The target was non-histone chromosomal protein 6 from Schizosaccharomyces, and the binder was an antibody Fv. All statements about binding here rest on computed structures and outcomes, not on measurements.

Target sequence: MPRAAKSSRKKDPNTPKRNMSAFMFFSIENREKMKTDNPDATFGQLGSLLGKRWKELTSTEREPYEEKARQDKERYERERKEYDTKLANGEKTGKASAPAAAAAAKEE

Starting design: VH: EVQLLESGGGLVQPGGSLRLSCAASGFTFSKYFMSWVRQAPGKGLEWVSAIHNEPNDGYYADSVKGRFTISRDNSKNTLYLQMNSLRAEDTAVYYCVKDGEYYYLLPTGELDSWGRGTTVTVSS VL: QSVLTQPPSVSEAPGQRVTIACSGSSSNIGENSVSWYQQLPGKAPTLLIYYDDERASGVSDRFSGSKSGTSASLAISGLQSEDEADYYCAAFDFSLNAIVFGGGTKVTVL

In silico complex, binder last:
């Protein structure tokens, strides 16, 4: 007897957006400056330059971005708890919210 | 349902060129990074390249930089990989892969939909 | 050489539990989310786990992911013959500006 085909293995689109890392916040805030300083760099080359710069930052210089990442982790954990509760109750889940920095980048 | 269908593989001599295509459907193509991942015979997975929403905004593995160019045409829901200066070590199955949403500004490596692959063989 | 390190193979009897380690660094697993892929023989890979510990839709709860520091782990409980496959971890590496994979782990059900 043939079995029904398994469903595709995909991310649930209603899952809350994962929290952004400190490096991701750094990248978003510093990409425009990096492009101004390197006008011929492609999008991917800007990513390499941002990765190099991040590696060079001190703990003190990283701290503002680490704080943003901690706050976004709290947001994700709150939204994940709500999502899990709704799934356990058979309720329809709402749209995942985007981190504030990622939302601003999307609008650009 | 997400569908990714690769084409353009084949047999080519060292130093030659091939262009891979991937037809995408079942999702809003322009919202996502797209990636190429390859697998040499009997070997593991190797990420090759990813592209942001804009044409020519590629990320590349060091092993292919300067030789391969990723591109996309969002009006045709199509991903491309131009492969030049091919070498024997480029012999692999090449998978078209849907990556994360572009607003994270990084390819996330959350590769949730894979094509069947297209085979590239580089041999004299 | 893979950037992420996995054991080349693991084996266990049906019904048992296996764990696959994935060792990385501060520039990949330490900073960014880990995903896991299952590749059944002769097939394309499929997503198993994303965001370190989230199962893709349709993935059995016998699969679980975890992450601590610069290392990640995939566990398969209640091992079944259908679980015989290669398993790969992946993450973005900000120093390489690239997605990196582990070398893969072949799971054999004895």
């Amino acid at each position: 007897m043939p079995r029904a085909a398994k469903s595709s293995r995909k991310k649930d689109p209603n899952t809350p957006k994962r929290n952004m890392s400190a490096f991701m916040f750094f990248s978003i805030e510093n990409r425009e400056k990096m492009k101004t300083d390197n006008p011929d760099a492609t999008f991917g080359q800007l990513g390499s330059l941002l990765g190099k710069r991040w590696k060079e930052l001190t703990s003190t210089e990283r701290e503002p971005y680490e704080e943003k990442a901690r706050q976004d982790k709290e947001r994700y954990e709150r939204e994940r708890k709500e999502y899990d509760t709704k799934l356990a109750n058979g309720e329809k889940t709402g749209k995942a919210s985007a981190p504030a920095a990622a939302a601003a980048a999307k609008e650009e | 349902e997400v569908q990714l269908l690769e084409s353009g593989g084949g047999l080519v001599q060292p130093g030659g060129s091939l262009r891979l295509s991937c037809a995408a459907s079942g999702f809003t193509f322009s919202k996502y990074f797209m990636s190429w991942v390859r697998q040499a015979p009997g070997k593991g997975l190797e990420w090759v390249s990813a592209i942001h929403n804009e044409p020519n905004d590629g990320y590349y593995a060091d092993s292919v930089k300067g030789r391969f160019t990723i591109s996309r045409d969002n009006s045709k829901n199509t991903l491309y990989l131009q492969m030049n200066s091919l070498r024997a070590e480029d012999t692999a199955v090449y998978y078209c892969v849907k990556d994360g949403e572009y607003y994270y500004l990084l390819p996330t490596g959350e590769l949730d939909s894979w094509g069947r692959g297209t085979t590239v063989t580089v041999s004299s | 050489q893979s950037v992420l390190t996995q054991p080349p193979s693991v084996s266990e009897a049906p019904g048992q539990r296996v764990t696959i380690a994935c060792s990385g660094s501060s520039s990949n697993i330490g900073e960014n989310s880990v995903s896991w892929y299952q590749q059944l023989p002769g097939k394309a890979p499929t997503l198993l786990i994303y965001y370190d510990d989230e199962r893709a839709s349709g993935v059995s709860d016998r699969f679980s992911g975890s992450k601590s520091g610069t290392s990640a782990s995939l566990a398969i409980s209640g091992l079944q013959s259908e679980d015989e496959a290669d398993y790969y971890c992946a993450a973005f590496d900000f120093s390489l500006n690239a997605i990196v994979f582990g070398g893969g782990t072949k799971v054999t059900v004895l």

Antibody residues are marked HC (heavy chain) or LC (light chain) and numbered sequentially along each chain; unmarked residues belong to the target.

In the starting model, HC H52, HC D57 and HC Y59 of CDR-H2 gathered around F43. CDR-H3 laid HC Y104, HC L105 and HC L106 against the hydrophobic M20, F23, M24 and I28, while HC E101 and HC E110 formed salt bridges with K17 and K11. LC E31 and LC F94 flanked F23, and LC N97 met the helix at G44, G47 and S48. CDR-L2 and nearby framework residues followed the basic stretch around R9, K10 and K11, and LC E54 reached Y76 and R80.

Each mutant was compared with the reference, the best design up to that point, which at first was the starting design.

## HC D57→N

HC D57, in CDR-H2, rested against F43. Exchanging its carboxylate for an amide was predicted to be tolerated, and the reference stayed as it was.

Asparagine kept the F43 contact, while M24 changed partners from HC L106 to HC Y104. The two side chains are nearly the same shape, so the contact probably did not depend on charge.

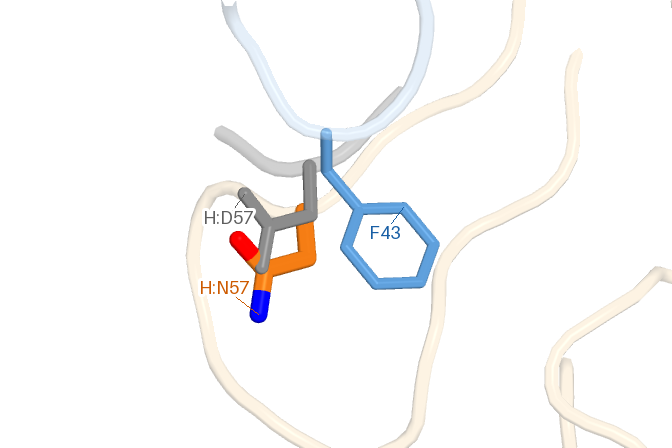
HC D57→N beside F43, with the old side chain in gray, the new one in orange and the target in blue. These views use one predicted model apiece and draw its polar contacts as dashes; the description keeps to bonds found in a majority of the models.

## HC Y103→F

This replacement removed the hydroxyl from HC Y103, a CDR-H3 residue that lay against A102 and K106 in the target's tail. The predicted stability of the complex was essentially unchanged, and the tyrosine was retained.

Phenylalanine touched A98 and A102. Elsewhere, HC F33 gained contact with F43, LC Y51 with K11 and LC F94 with K55, to no net benefit. The hydroxyl seemed to matter little beside this alanine-rich segment.

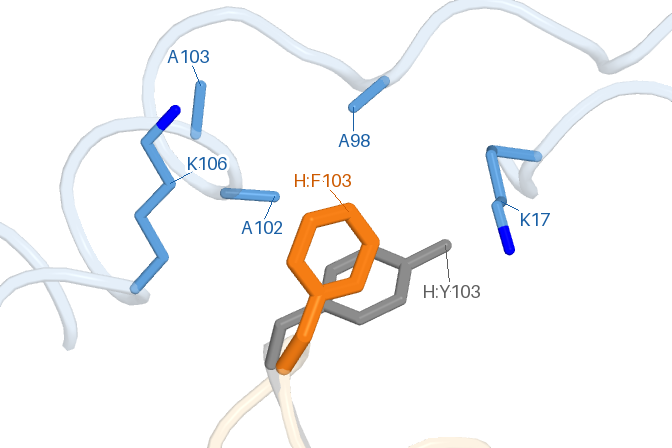
HC Y103→F, shown with K17, A98, A102, A103 and K106.

## HC P55→Y

HC P55 sat in CDR-H2 without any lasting contact with the target. Tyrosine in its place was predicted to stabilize the complex, and this mutant became the reference.

The tyrosine did not engage the target either. However, HC F33 now met F43, HC Y104 reached M24 and HC D112 touched K10. Removing proline's backbone constraint may have let the loops settle differently, although the contacts do not establish a cause.

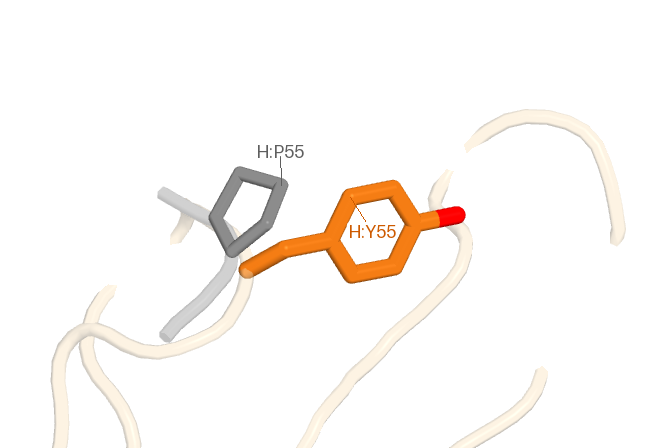
HC P55→Y, with no target residue near enough to be drawn.

## HC Y102→A

HC Y102, in CDR-H3, leaned on K106. Cutting it back to a methyl group was predicted to be tolerated, with no advantage, so the replacement was not carried forward.

Alanine had no persistent target partner, and the hydrogen bond from LC T46 to R9 also disappeared. The contact between this ring and the target's tail was apparently dispensable.

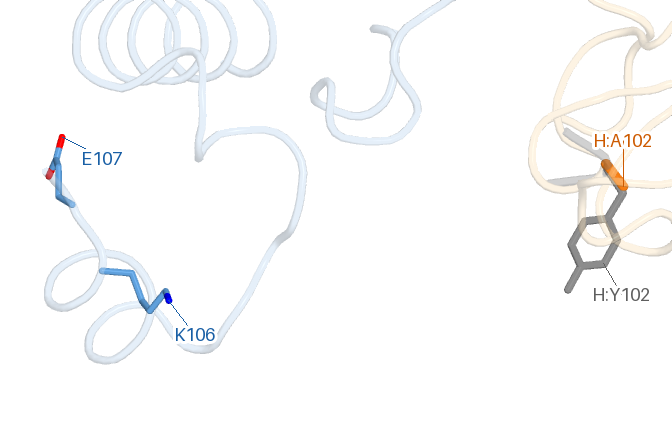
HC Y102→A, shown with K106 and E107.

## HC Y104→F

In the reference, HC Y104 of CDR-H3 nestled against R18, M20 and M24. Removal of its hydroxyl was predicted to destabilize the complex, and the mutant was set aside.

The ring moved to I28, R31 and A105. HC N56 took over from HC D57 at F43, and HC V2 touched K10. Leaving the arginine and methionine patch probably cost more than the new contacts returned.

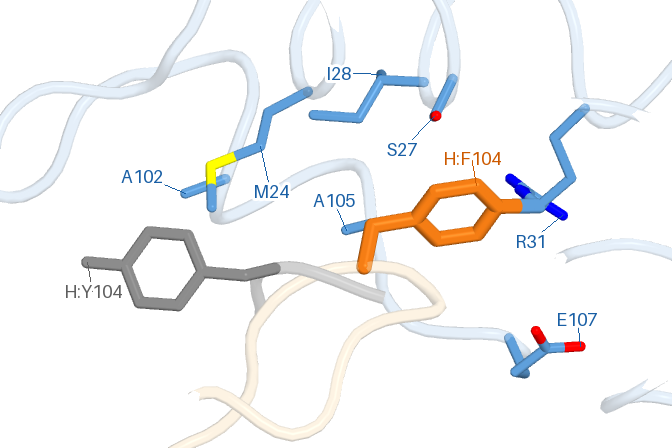
HC Y104→F, shown with M24, S27, I28, R31, A102, A105 and E107.

## LC E31→M

LC E31, in CDR-L1, touched S21 and F23 and hydrogen-bonded to the backbone of A22 and F23. Methionine here was predicted to be damaging, so the glutamate stayed.

The new side chain still touched S21 and F23 but made no backbone hydrogen bonds. LC Y50 gained a hydrogen bond to T15, while HC L105 lost F43 and LC F94 lost G51. A22 and F23 begin a helix, where exposed backbone NH groups favor an acceptor. The carboxylate likely capped this helix end, a role that methionine fills poorly.

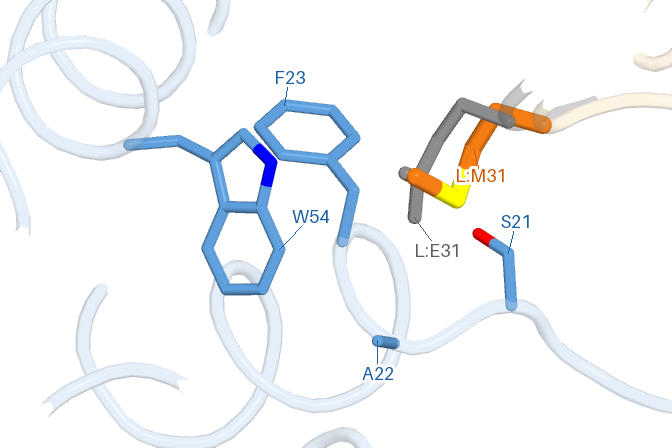
LC E31→M, shown with S21, A22, F23 and W54.

## LC N97→T

LC N97 of CDR-L3 lay along G47 and S48, with hydrogen bonds to S48 and the backbone of G44. The threonine mutant was predicted to destabilize the complex and was not kept.

Threonine preserved the interactions with G47 and S48 but lost the bond to G44. Glycines leave a helix backbone accessible, and the shorter, branched side chain probably could not reach it as the amide had.

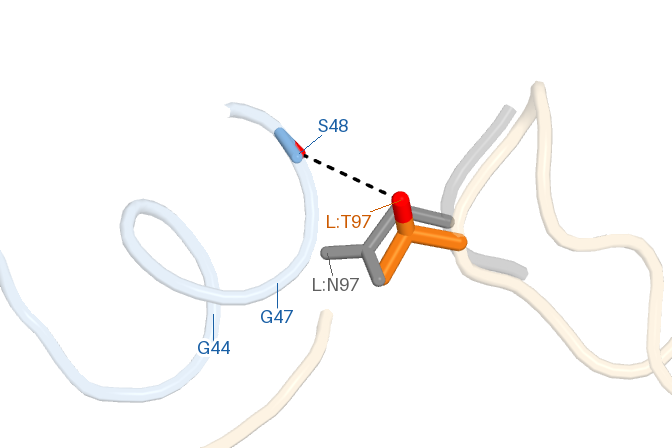
LC N97→T, shown with G44, G47 and S48.

## HC Y104→H

Here a smaller, more polar ring replaced the tyrosine that spanned R18, M20 and M24. The prediction was that histidine would be damaging, which left the reference in place.

Histidine held only R18, and neighboring HC L105 lost F43. An imidazole was probably a poor match for the nonpolar methionine surface.

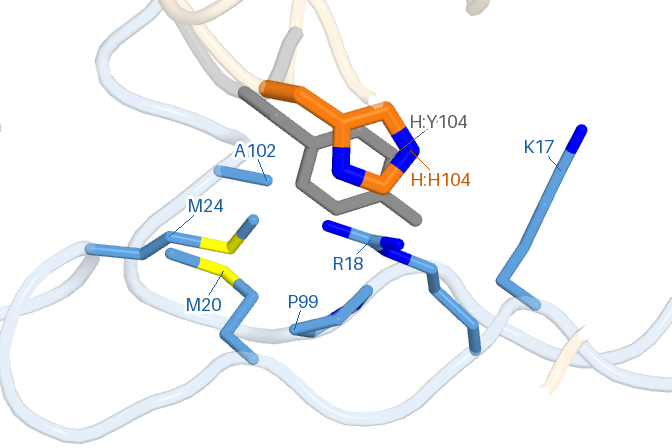
HC Y104→H, shown with K17, R18, M20, M24, P99 and A102.

## HC H52→Y

HC H52 was one of the CDR-H2 residues bordering F43. Enlarging it to tyrosine was predicted to destabilize the complex, and histidine was retained.

The tyrosine found no stable contact with the target. HC Y102 came against F43, while HC L105 lost it. The larger ring may not have fitted the space beside F43, forcing a less favorable arrangement.

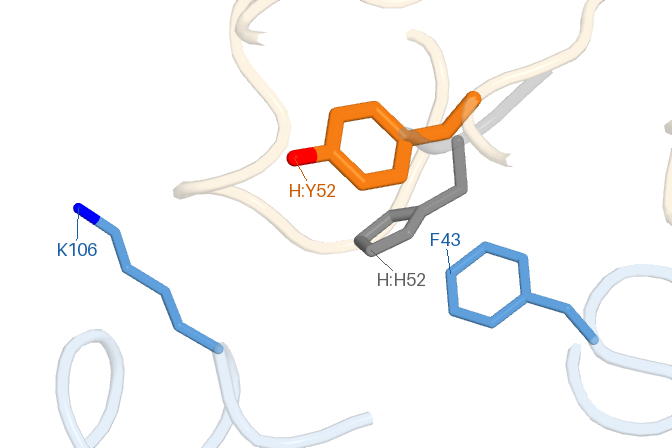
HC H52→Y, shown with F43 and K106.

## HC G58→R

HC G58, in CDR-H2, only grazed G44. Arginine at this position was predicted to be severely damaging, and the reference was unchanged.

The arginine merely brushed F43. HC F33 and HC H52 both lost that residue, and HC D57 lost its hydrogen bond to the F43 backbone. The loop may have needed glycine's small size or backbone freedom, and added positive charge could also have been unwelcome near such a basic target.

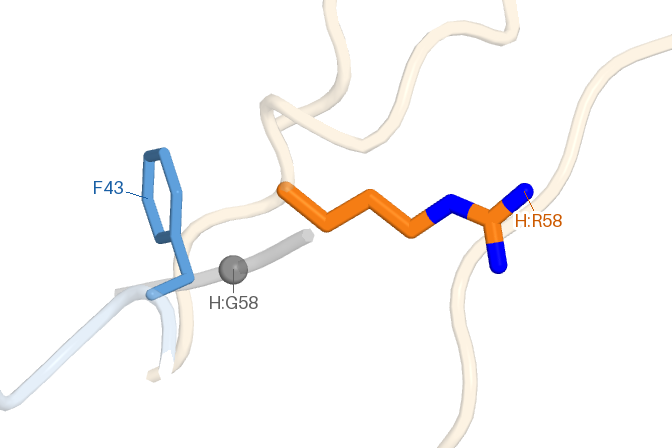
HC G58→R, shown with F43.

## HC Y104→I

This mutant put a branched aliphatic side chain in place of the tyrosine lying on R18, M20 and M24. Isoleucine was predicted to be tolerated, roughly matching the reference without displacing it.

It kept R18 and M24 but not M20. Neither a ring nor a hydroxyl was therefore essential. Bridging R18 and M24, which phenylalanine and histidine had not done, seemed to matter more.

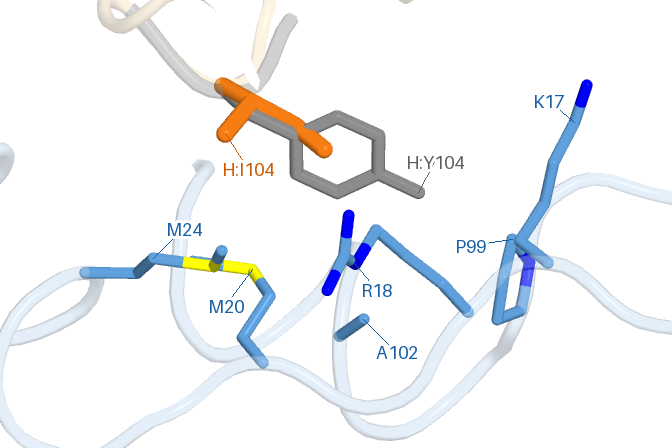
HC Y104→I, shown with K17, R18, M20, M24, P99 and A102.

## HC Y104→Q

The same tyrosine, with its contacts to R18, M20 and M24, was next exchanged for a flexible amide. Glutamine was predicted to destabilize the complex and was dropped.

It settled on no target residue, and HC L105 again lost F43. A polar side chain presumably offered too little nonpolar surface to hold the methionines.

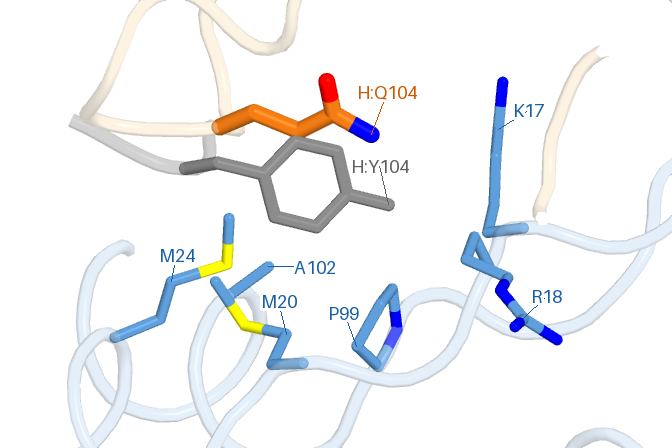
HC Y104→Q, shown with K17, R18, M20, M24, P99 and A102.

## HC Y103→E

In the current reference, HC Y103 made only glancing contact with I28 and K106. Glutamate was predicted to be advantageous, and this mutant, which also carried HC P55→Y, became the reference.

HC E103 formed a salt bridge with K17. HC Y59 gained a hydrogen bond to R31, while HC D57 lost its bond to the F43 backbone. Trading a loosely engaged ring for a complementary charge likely explained the gain, consistent with the neutral result for phenylalanine.

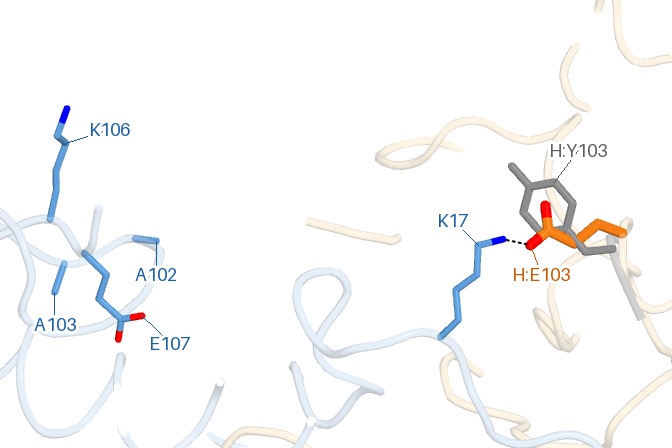
HC Y103→E, shown with K17, A102, A103, K106 and E107.

## HC Y104→F beside HC E103

With glutamate as its neighbor, HC Y104 still touched R18, M20 and M24. Phenylalanine was again predicted to be damaging, so tyrosine remained.

This time the ring stayed on R18 and M20 but lost M24. HC L106 picked up M24 and HC E110 formed a salt bridge with K11, while HC Y59 lost its bond to R31. Every unfavorable replacement at this position had given up M24, suggesting that this contact mattered and that tyrosine's hydroxyl helped orient the ring toward it.

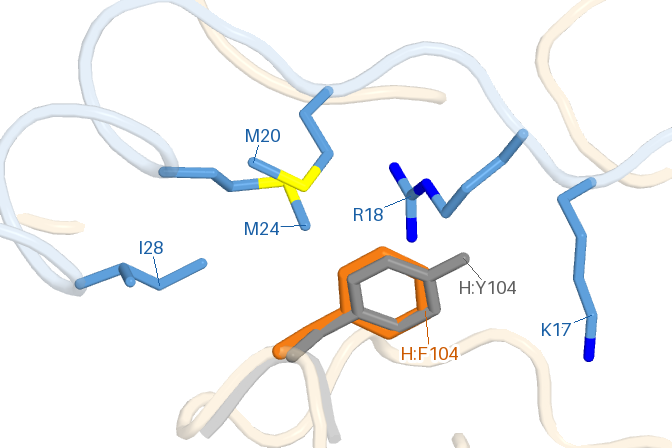
HC Y104→F in the HC E103 background, shown with K17, R18, M20, M24 and I28.

## The resulting design

The best design combined HC P55→Y and HC Y103→E. Its interface was modelled with confidence, and it was predicted to form a much more stable complex than the starting design.

Final design: VH: EVQLLESGGGLVQPGGSLRLSCAASGFTFSKYFMSWVRQAPGKGLEWVSAIHNEYNDGYYADSVKGRFTISRDNSKNTLYLQMNSLRAEDTAVYYCVKDGEYEYLLPTGELDSWGRGTTVTVSS VL: QSVLTQPPSVSEAPGQRVTIACSGSSSNIGENSVSWYQQLPGKAPTLLIYYDDERASGVSDRFSGSKSGTSASLAISGLQSEDEADYYCAAFDFSLNAIVFGGGTKVTVL

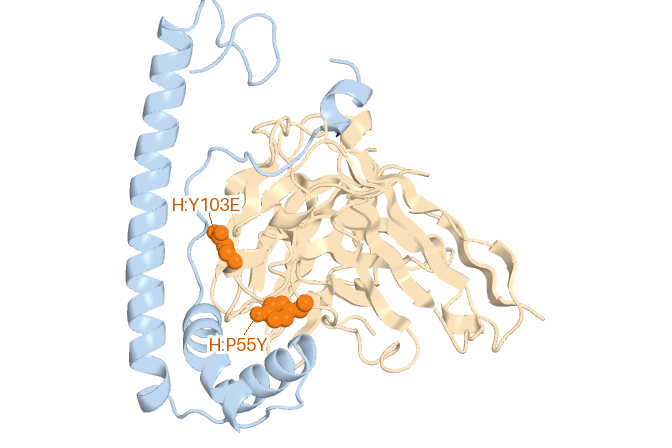
The final complex, with the target in pale blue, the binder in pale orange and the side chains that differ from the start as orange spheres.

## What the target wants from a binder

The predictions favored hydrophobic contact at the helices and acidic partners for the basic residues nearby. HC position 104 did best with a side chain spanning R18 and M24, either tyrosine or isoleucine, and HC position 103 with a glutamate facing K17. F43 was best enclosed by HC F33, HC H52, HC Y59 and HC L105, with glycine kept at HC position 58. Tyrosine was preferred to proline at HC position 55, apparently for indirect reasons.

Exposed helix backbone favored polar partners of suitable reach: LC E31 at A22 and F23, and LC N97 at G44. LC F94 against F23 and W54, and the CDR-L2 contacts with R9, K10 and R80, persisted but were not tested by replacement.

The predictions argued against adding bulk at HC positions 52 and 58, giving up the light chain's hydrogen bonds to helix backbone, and placing phenylalanine, histidine or glutamine at HC position 104. Aromatic contacts with the target's tail appeared to offer little.